# Fitting a nanobody to a helical face of a plasmid stabilization protein

The surface covered by the binder was formed mostly by helices, with a tryptophan contributed by a strand. Aromatic and aliphatic side chains made a hydrophobic patch, bordered by polar and charged residues. The target was a plasmid stabilization system protein from Flavobacteriaceae, possibly one domain of it, and the binder was a 123-residue nanobody. All structures and binding outcomes described here came from computation, and none was measured.

Target sequence: MNVIWTPTAELSFVKELDKISKKWSINEIIDFINLVDDFVKKLELGLIEGKGSPKTNLRSFVISKQTTLYFDVFEDTQTIELLLFWNNKDNPKELKEFLNI

Starting nanobody: QVQLVESGGGLVQAGGSLRLSCAASGFTFSRYSSGWYRQAPGKEREFVAAIVRIGGIPYYADSVKGRFTISRDNAKNTVYLQMNSLKPEDTAVYYCAVGRRLNLKNAEDVDYWGQGTQVTVSS

Predicted complex (target, then binder):
Amino acid sequence: MNVIWTPTAELSFVKELDKISKKWSINEIIDFINLVDDFVKKLELGLIEGKGSPKTNLRSFVISKQTTLYFDVFEDTQTIELLLFWNNKDNPKELKEFLNI
Amino acid sequence: QVQLVESGGGLVQAGGSLRLSCAASGFTFSRYSSGWYRQAPGKEREFVAAIVRIGGIPYYADSVKGRFTISRDNAKNTVYLQMNSLKPEDTAVYYCAVGRRLNLKNAEDVDYWGQGTQVTVSS
């Protein structure tokens, strides 16, 4: 599977990493980026599907206690698009707007 | 052709400072995480510092935290290591490292290495 980072995914990843860097030690930064690297590797290898809906390509995966990753799966092109690193404490109304649902 | 060229190494007294530079060419520098490793004689190559390719957040080995500062300039395709309050145990060959993964703390995730630059800290 080819994994593509959308601009929204990159921006939201930076926001999550910045929050960690302001409140926590370097160990938490390393732990978070390892979780993301490991998940992306599993997506590339086809080893993980995430939680989905039968009516959409949209999938989600809980990366950490604070962060859920949303992504699209396109089976016909063997492509995964990372959409949003969502902070679970943020306003759910904004989540629907980012995901266009 | 990928090239990583380190400079700025040398001999310095304990308590002194050095600034290392690594000029990159042959690839899209902004799409890679970048960092520094070091190797003292008879020891394994060890992680020093890196910058995450997305967002530019730096992170450091505990042994250098507070003394070393990593930075990068995407316009110049260069990553820097400002080394302050140097100690004899900082004596090593310093290697520029880049990789497509977010985390470079594991040497297996490094895609390209520089040739190394010697740093020697005298007591």

Residues are numbered sequentially along each chain, without an antibody numbering scheme. In the starting model, the nanobody's CDR2 loop lay against target residues W5, E10, F13, L17, I26, I30 and I33. Its CDR3 loop covered part of the same patch and extended to N34, V36 and D37. Each variant was made from the running best, initially the starting design, and compared with it.

## P58→G

P58, in the binder's CDR2, only grazed target I26. With glycine in its place, computed binding went up, and the variant became the running best.

G58 was just as peripheral, but contacts shifted elsewhere. Binder L102 gained target I33, binder R101 settled against K41 despite their like charges, and binder V52 left F13. Removing the rigid proline may have let the nanobody seat itself differently.

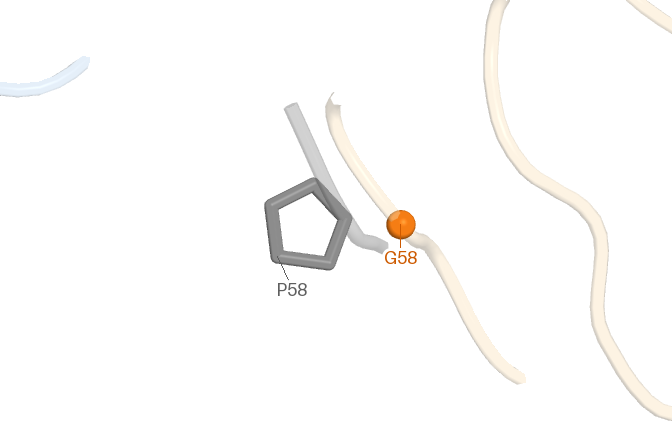
The P58→G site, with no target residue near enough to draw; in the close-ups, old side chains are gray, new ones orange and target residues blue. Dashes in these pictures mark polar contacts in a single prediction; the description keeps to bonds found in a majority of the models.

## L102→I

In CDR3, L102 nestled among target W5, F13, I33, V36 and D37, and its backbone hydrogen-bonded to D37. The isoleucine variant scored far below the running best and was discarded.

No reliable binding pose emerged. Isoleucine matches leucine in size and hydrophobicity but branches closer to the backbone, which suggested that this site was sensitive to shape.

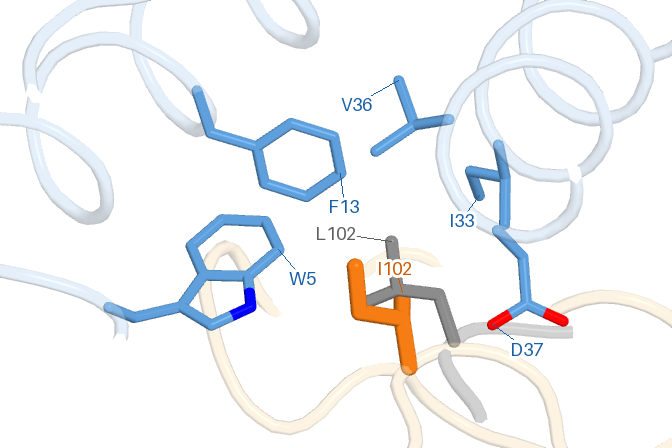
L102→I with target W5, F13, I33, V36 and D37.

## K105→R

K105 in CDR3 had touched target I30 at the start but by now had no stable partner. Predicted affinity was higher with arginine, and the mutation was carried forward.

R105 merely brushed I30, too little contact to explain the gain.

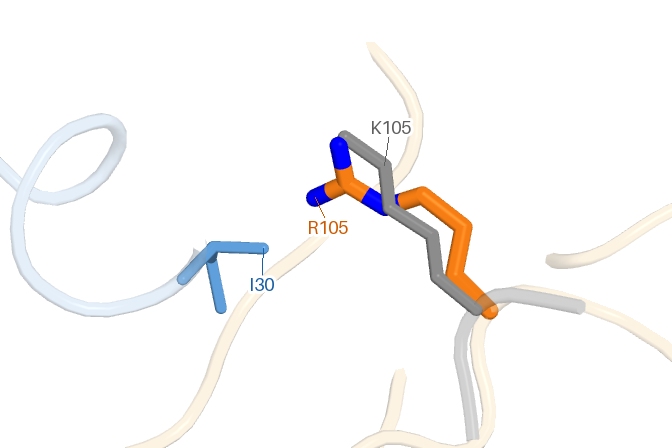
K105→R beside target I30.

## L102→K + D109→N

Binder L102 occupied the hydrophobic site around target W5 and F13, while D109, also in CDR3, formed a salt bridge with target K41. Computed binding fell sharply when both were replaced, and neither mutation was kept.

The complex could not be modelled with confidence. Lysine would bring a charge into a largely nonpolar site, and asparagine would give up the ion pair. Either could have contributed.

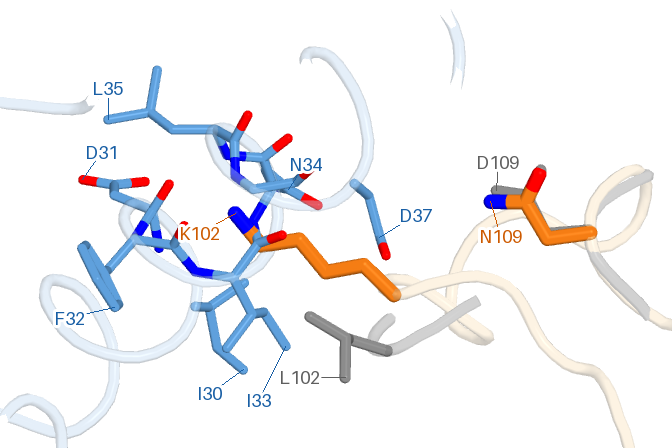
L102→K + D109→N laid onto the earlier design's pose, with target residues I30 through D37.

## N103→L

N103 in CDR3 rested on target I33 and N34, hydrogen-bonding to N34 and, through its backbone, to D37. The leucine variant scored far above the running best and replaced it.

L103 retained the backbone bond and the packing on I33 and N34, and it also reached I30, while binder Y59 lost touch with I26. Covering the target's isoleucines with a nonpolar side chain was probably worth more than the hydrogen bond to N34, for which water could compete.

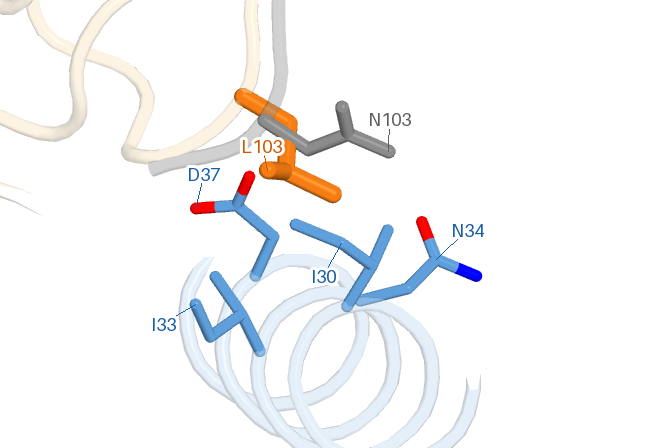
N103→L with target I30, I33, N34 and D37.

## I54→L + R101→Y

I54 in CDR2 lay against target W5, E10 and F13. R101 in CDR3 touched D37 and K41 and made a salt bridge with E44. Together, the mutations gave higher predicted affinity, and both entered the running best.

L54 kept the same neighbors. Y101 lay across V40, K41 and E44, hydrogen-bonding to E44, and binder R53 gained a salt bridge with E10. The ring may have helped by covering V40 and removing a positive charge beside K41, but neither mutation was tested alone.

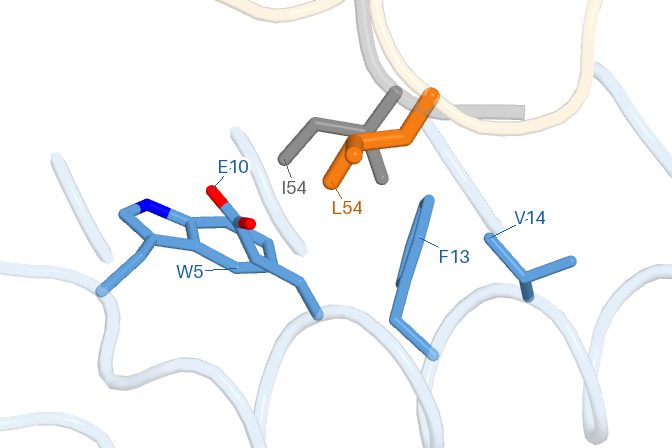
The I54→L mutation with target W5, E10, F13 and V14.

## R53→I

R53 in CDR2 was now paired with target E10. Computed binding went down with isoleucine, so arginine stayed.

I53 found no lasting contact. Binder R31 took over the salt bridge with E10, and V52 met I33, but these gains evidently did not compensate. A long, positive side chain seemed better suited to this acidic edge than a short, nonpolar one.

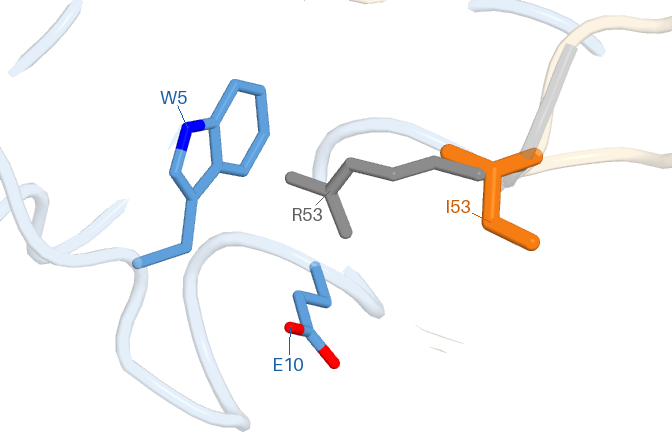
R53→I near target W5 and E10.

## Y101→W + L102→K

Binder Y101 covered target V40, K41 and E44, and its neighbor L102 sat in the hydrophobic site. Predicted affinity was much lower for the double mutant, which was dropped.

It had no dependable pose. Both variants containing K102 had now ended this way, consistent with a penalty for burying charge, though each carried a second mutation. Whether tryptophan alone would fit at 101 remained unknown.

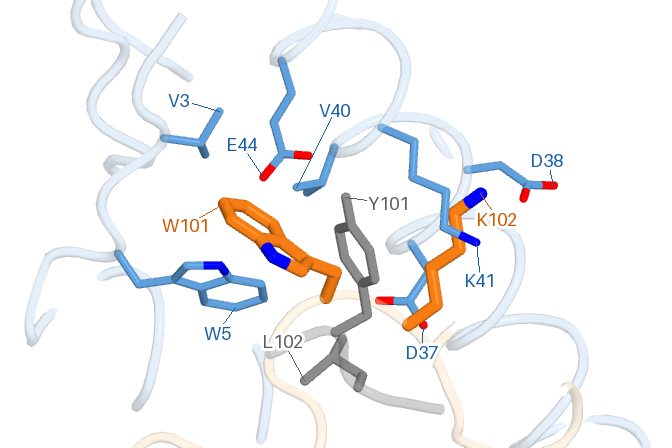
Y101→W + L102→K laid onto the earlier design's pose, with target V3, W5, D37, D38, V40, K41 and E44.

## R105→H

Binder R105 made only glancing contact with target I30 and N34. The histidine variant scored about level with the running best, and arginine was retained.

H105 had no persistent contact with the target. The earlier advantage of arginine over lysine therefore probably did not depend on a specific interaction across the interface.

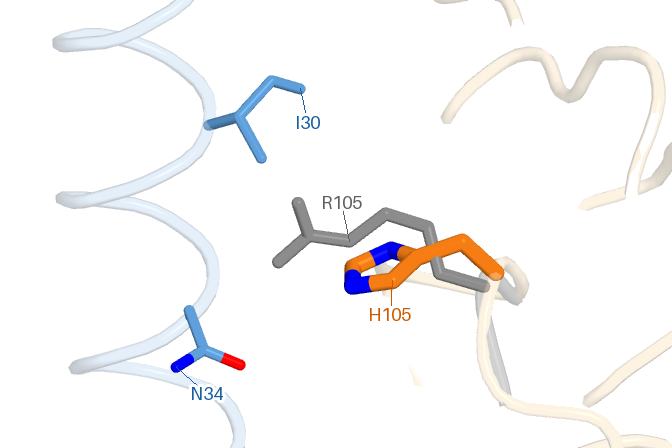
R105→H near target I30 and N34.

## Y101→D

Binder Y101 packed along target V40 and K41 and hydrogen-bonded to E44. Aspartate sent computed binding steeply down and was not adopted.

The model gave no trustworthy pose. Although K41 offered a possible partner, aspartate removed the ring and put a negative charge near D37 and E44. Lost packing and repulsion were both plausible causes.

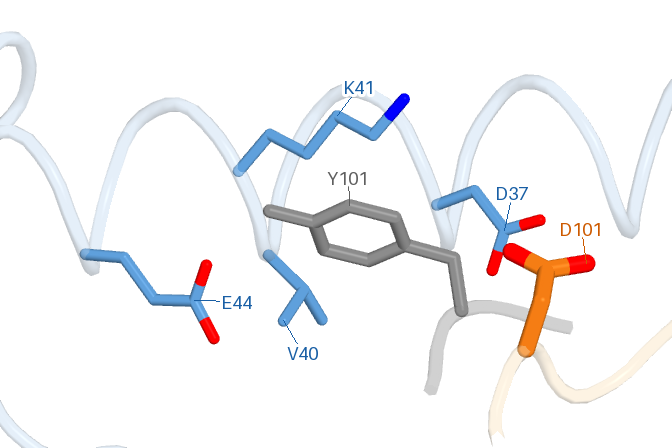
Y101→D with target D37, V40, K41 and E44.

## R53→W + G55→E

In CDR2, R53 held its salt bridge with target E10, and G55 lightly touched V14. This variant scored below the running best and was set aside.

W53 only skimmed E10, which again paired with binder R31. E55 packed against V14 and L17 but brought its charge close to target D18, and binder I57 lost I29. The loss of R53 echoed the isoleucine variant, although repulsion from D18 could also have mattered.

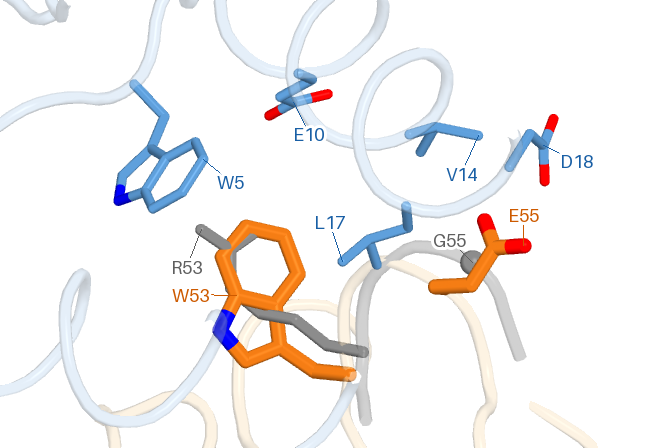
R53→W + G55→E with target W5, E10, V14, L17 and D18.

## Y101→F

Phenylalanine removed only the hydroxyl from binder Y101, which lay on target V40 and K41 and hydrogen-bonded to E44. Predicted affinity was essentially unchanged, and tyrosine remained in the running best.

F101 packed against the same residues without the hydrogen bond. Read alongside the aspartate variant, this suggested that the ring mattered more than the hydroxyl.

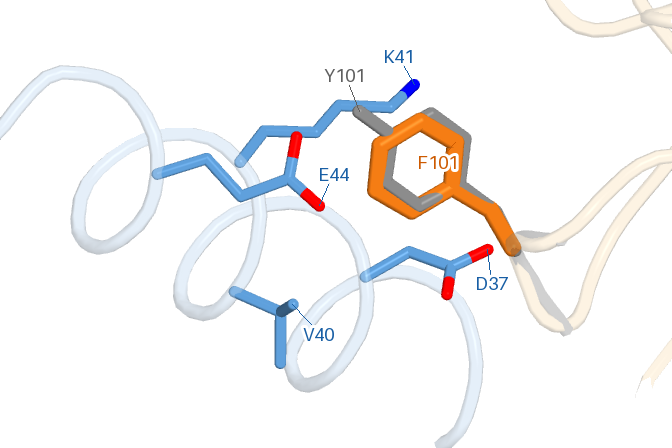
Y101→F with target D37, V40, K41 and E44.

## Y59→R + L103→S

Y59 in CDR2 leaned on target I30, while L103 in CDR3 covered I30, I33 and N34. With both changed, computed binding dropped a long way, and the pair was rejected.

R59 touched I30 and I33, but S103 kept only the backbone bond to D37. Binder L54 slipped from W5 and F13 toward L11, R53 packed against W5 and E10, and L102 lost I33. Thinner hydrophobic cover probably unsettled both loops. That reading agreed with the earlier gain from L103, though R59 may have shared the responsibility.

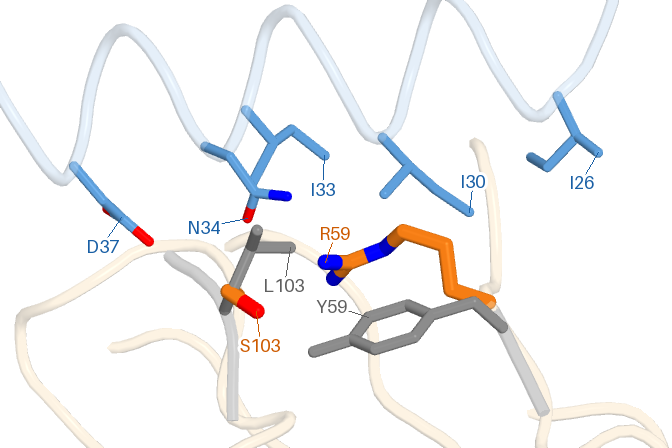
Y59→R + L103→S with target I26, I30, I33, N34 and D37.

## I57→M

I57 in CDR2 rested against target I29. Methionine left computed binding about where it was and was not carried forward.

M57 reached I26 as well as I29, while binder L103 lost I30. The gain and the loss may have offset each other.

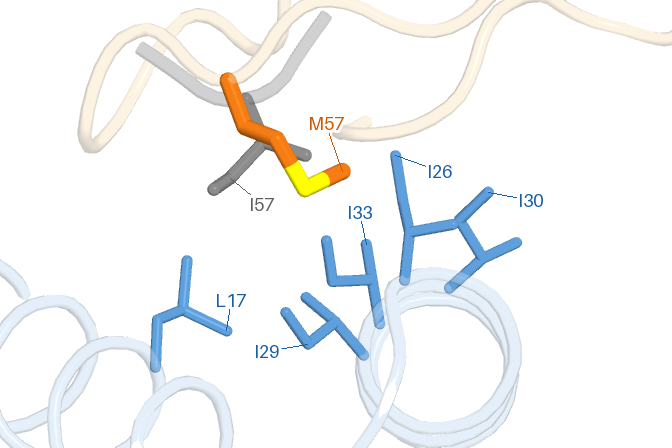
I57→M with target L17, I26, I29, I30 and I33.

## L102→V

Binder L102 still touched target W5, F13, I33, V36 and D37. Predicted affinity was lower with valine, so leucine was kept.

V102 preserved the backbone bond and the contacts with W5, F13 and I33, but no longer packed on V36 or D37. It was apparently too short to fill the site. Valine and isoleucine both branch near the backbone, which may fit poorly here, but the contacts did not explain why valine cost less.

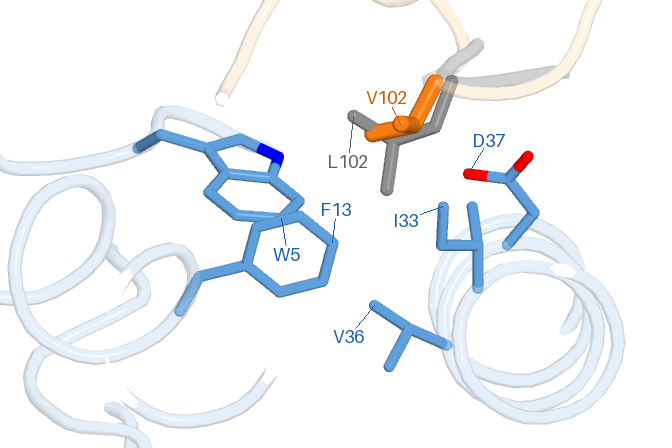
L102→V with target W5, F13, I33, V36 and D37.

## I57→L

Leucine was substituted for binder I57, whose contact was with target I29. The variant scored on a par with the running best, which stayed unchanged.

Like methionine, L57 touched both I26 and I29. This position appeared to accept several nonpolar shapes, with no clear reward for reaching I26.

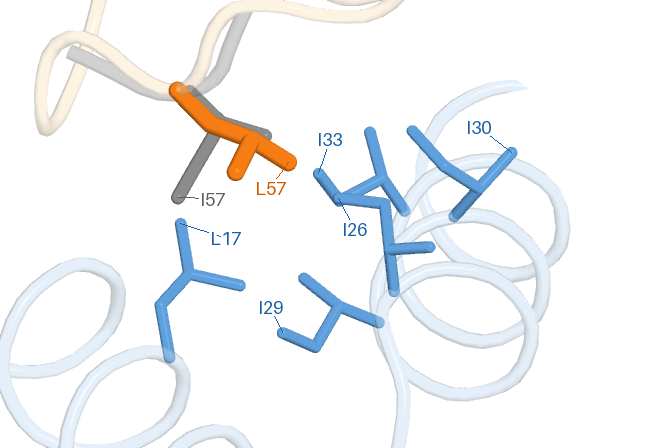
I57→L with target L17, I26, I29, I30 and I33.

## The final design and the target's preferences

The best design overall carried I54→L + P58→G + R101→Y + N103→L + K105→R. Its predicted affinity was much higher than that of the starting nanobody, and its interface was modelled with confidence.

Final nanobody: QVQLVESGGGLVQAGGSLRLSCAASGFTFSRYSSGWYRQAPGKEREFVAAIVRLGGIGYYADSVKGRFTISRDNAKNTVYLQMNSLKPEDTAVYYCAVGRYLLLRNAEDVDYWGQGTQVTVSS

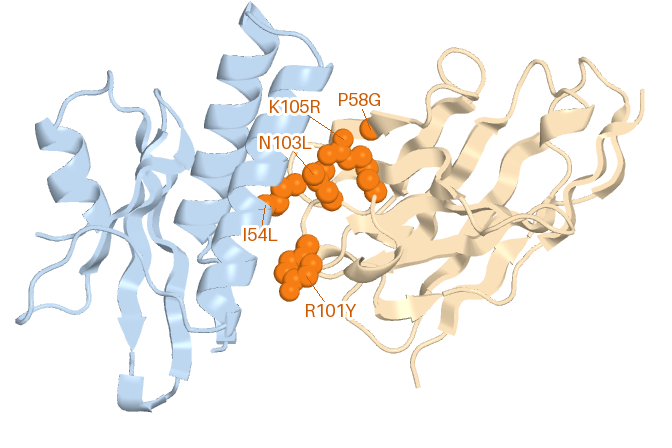
The final complex, with the target pale blue, the binder pale orange and the side chains that differ from the start shown as orange spheres.

The predictions favored an interface built around binder positions 101 to 103. Position 101 suited an aromatic ring, tyrosine or phenylalanine, across target V40, K41 and E44. Position 102 preferred leucine to fill the site lined by W5, F13, I33 and V36. Leucine at 103 covered I30 and I33, and the backbone at both 102 and 103 hydrogen-bonded to D37.

In CDR2, L54, I57 and Y59 extended the hydrophobic cover, and glycine was favored over proline at 58. Positions 57 and 105 allowed some variety. Around the edge, binder R53, R100 and D109 paired with target E10, E44 and K41 respectively, though only R53 was tested alone.

The predictions argued against isoleucine or valine at 102, aspartate at 101 and giving up arginine at 53. Lysine at 102, serine at 103 and glutamate at 55 also looked unfavorable, on the weaker evidence of paired mutations. Overall, they favored closely fitting nonpolar side chains over the target's hydrophobic patch, with complementary charges at its rim.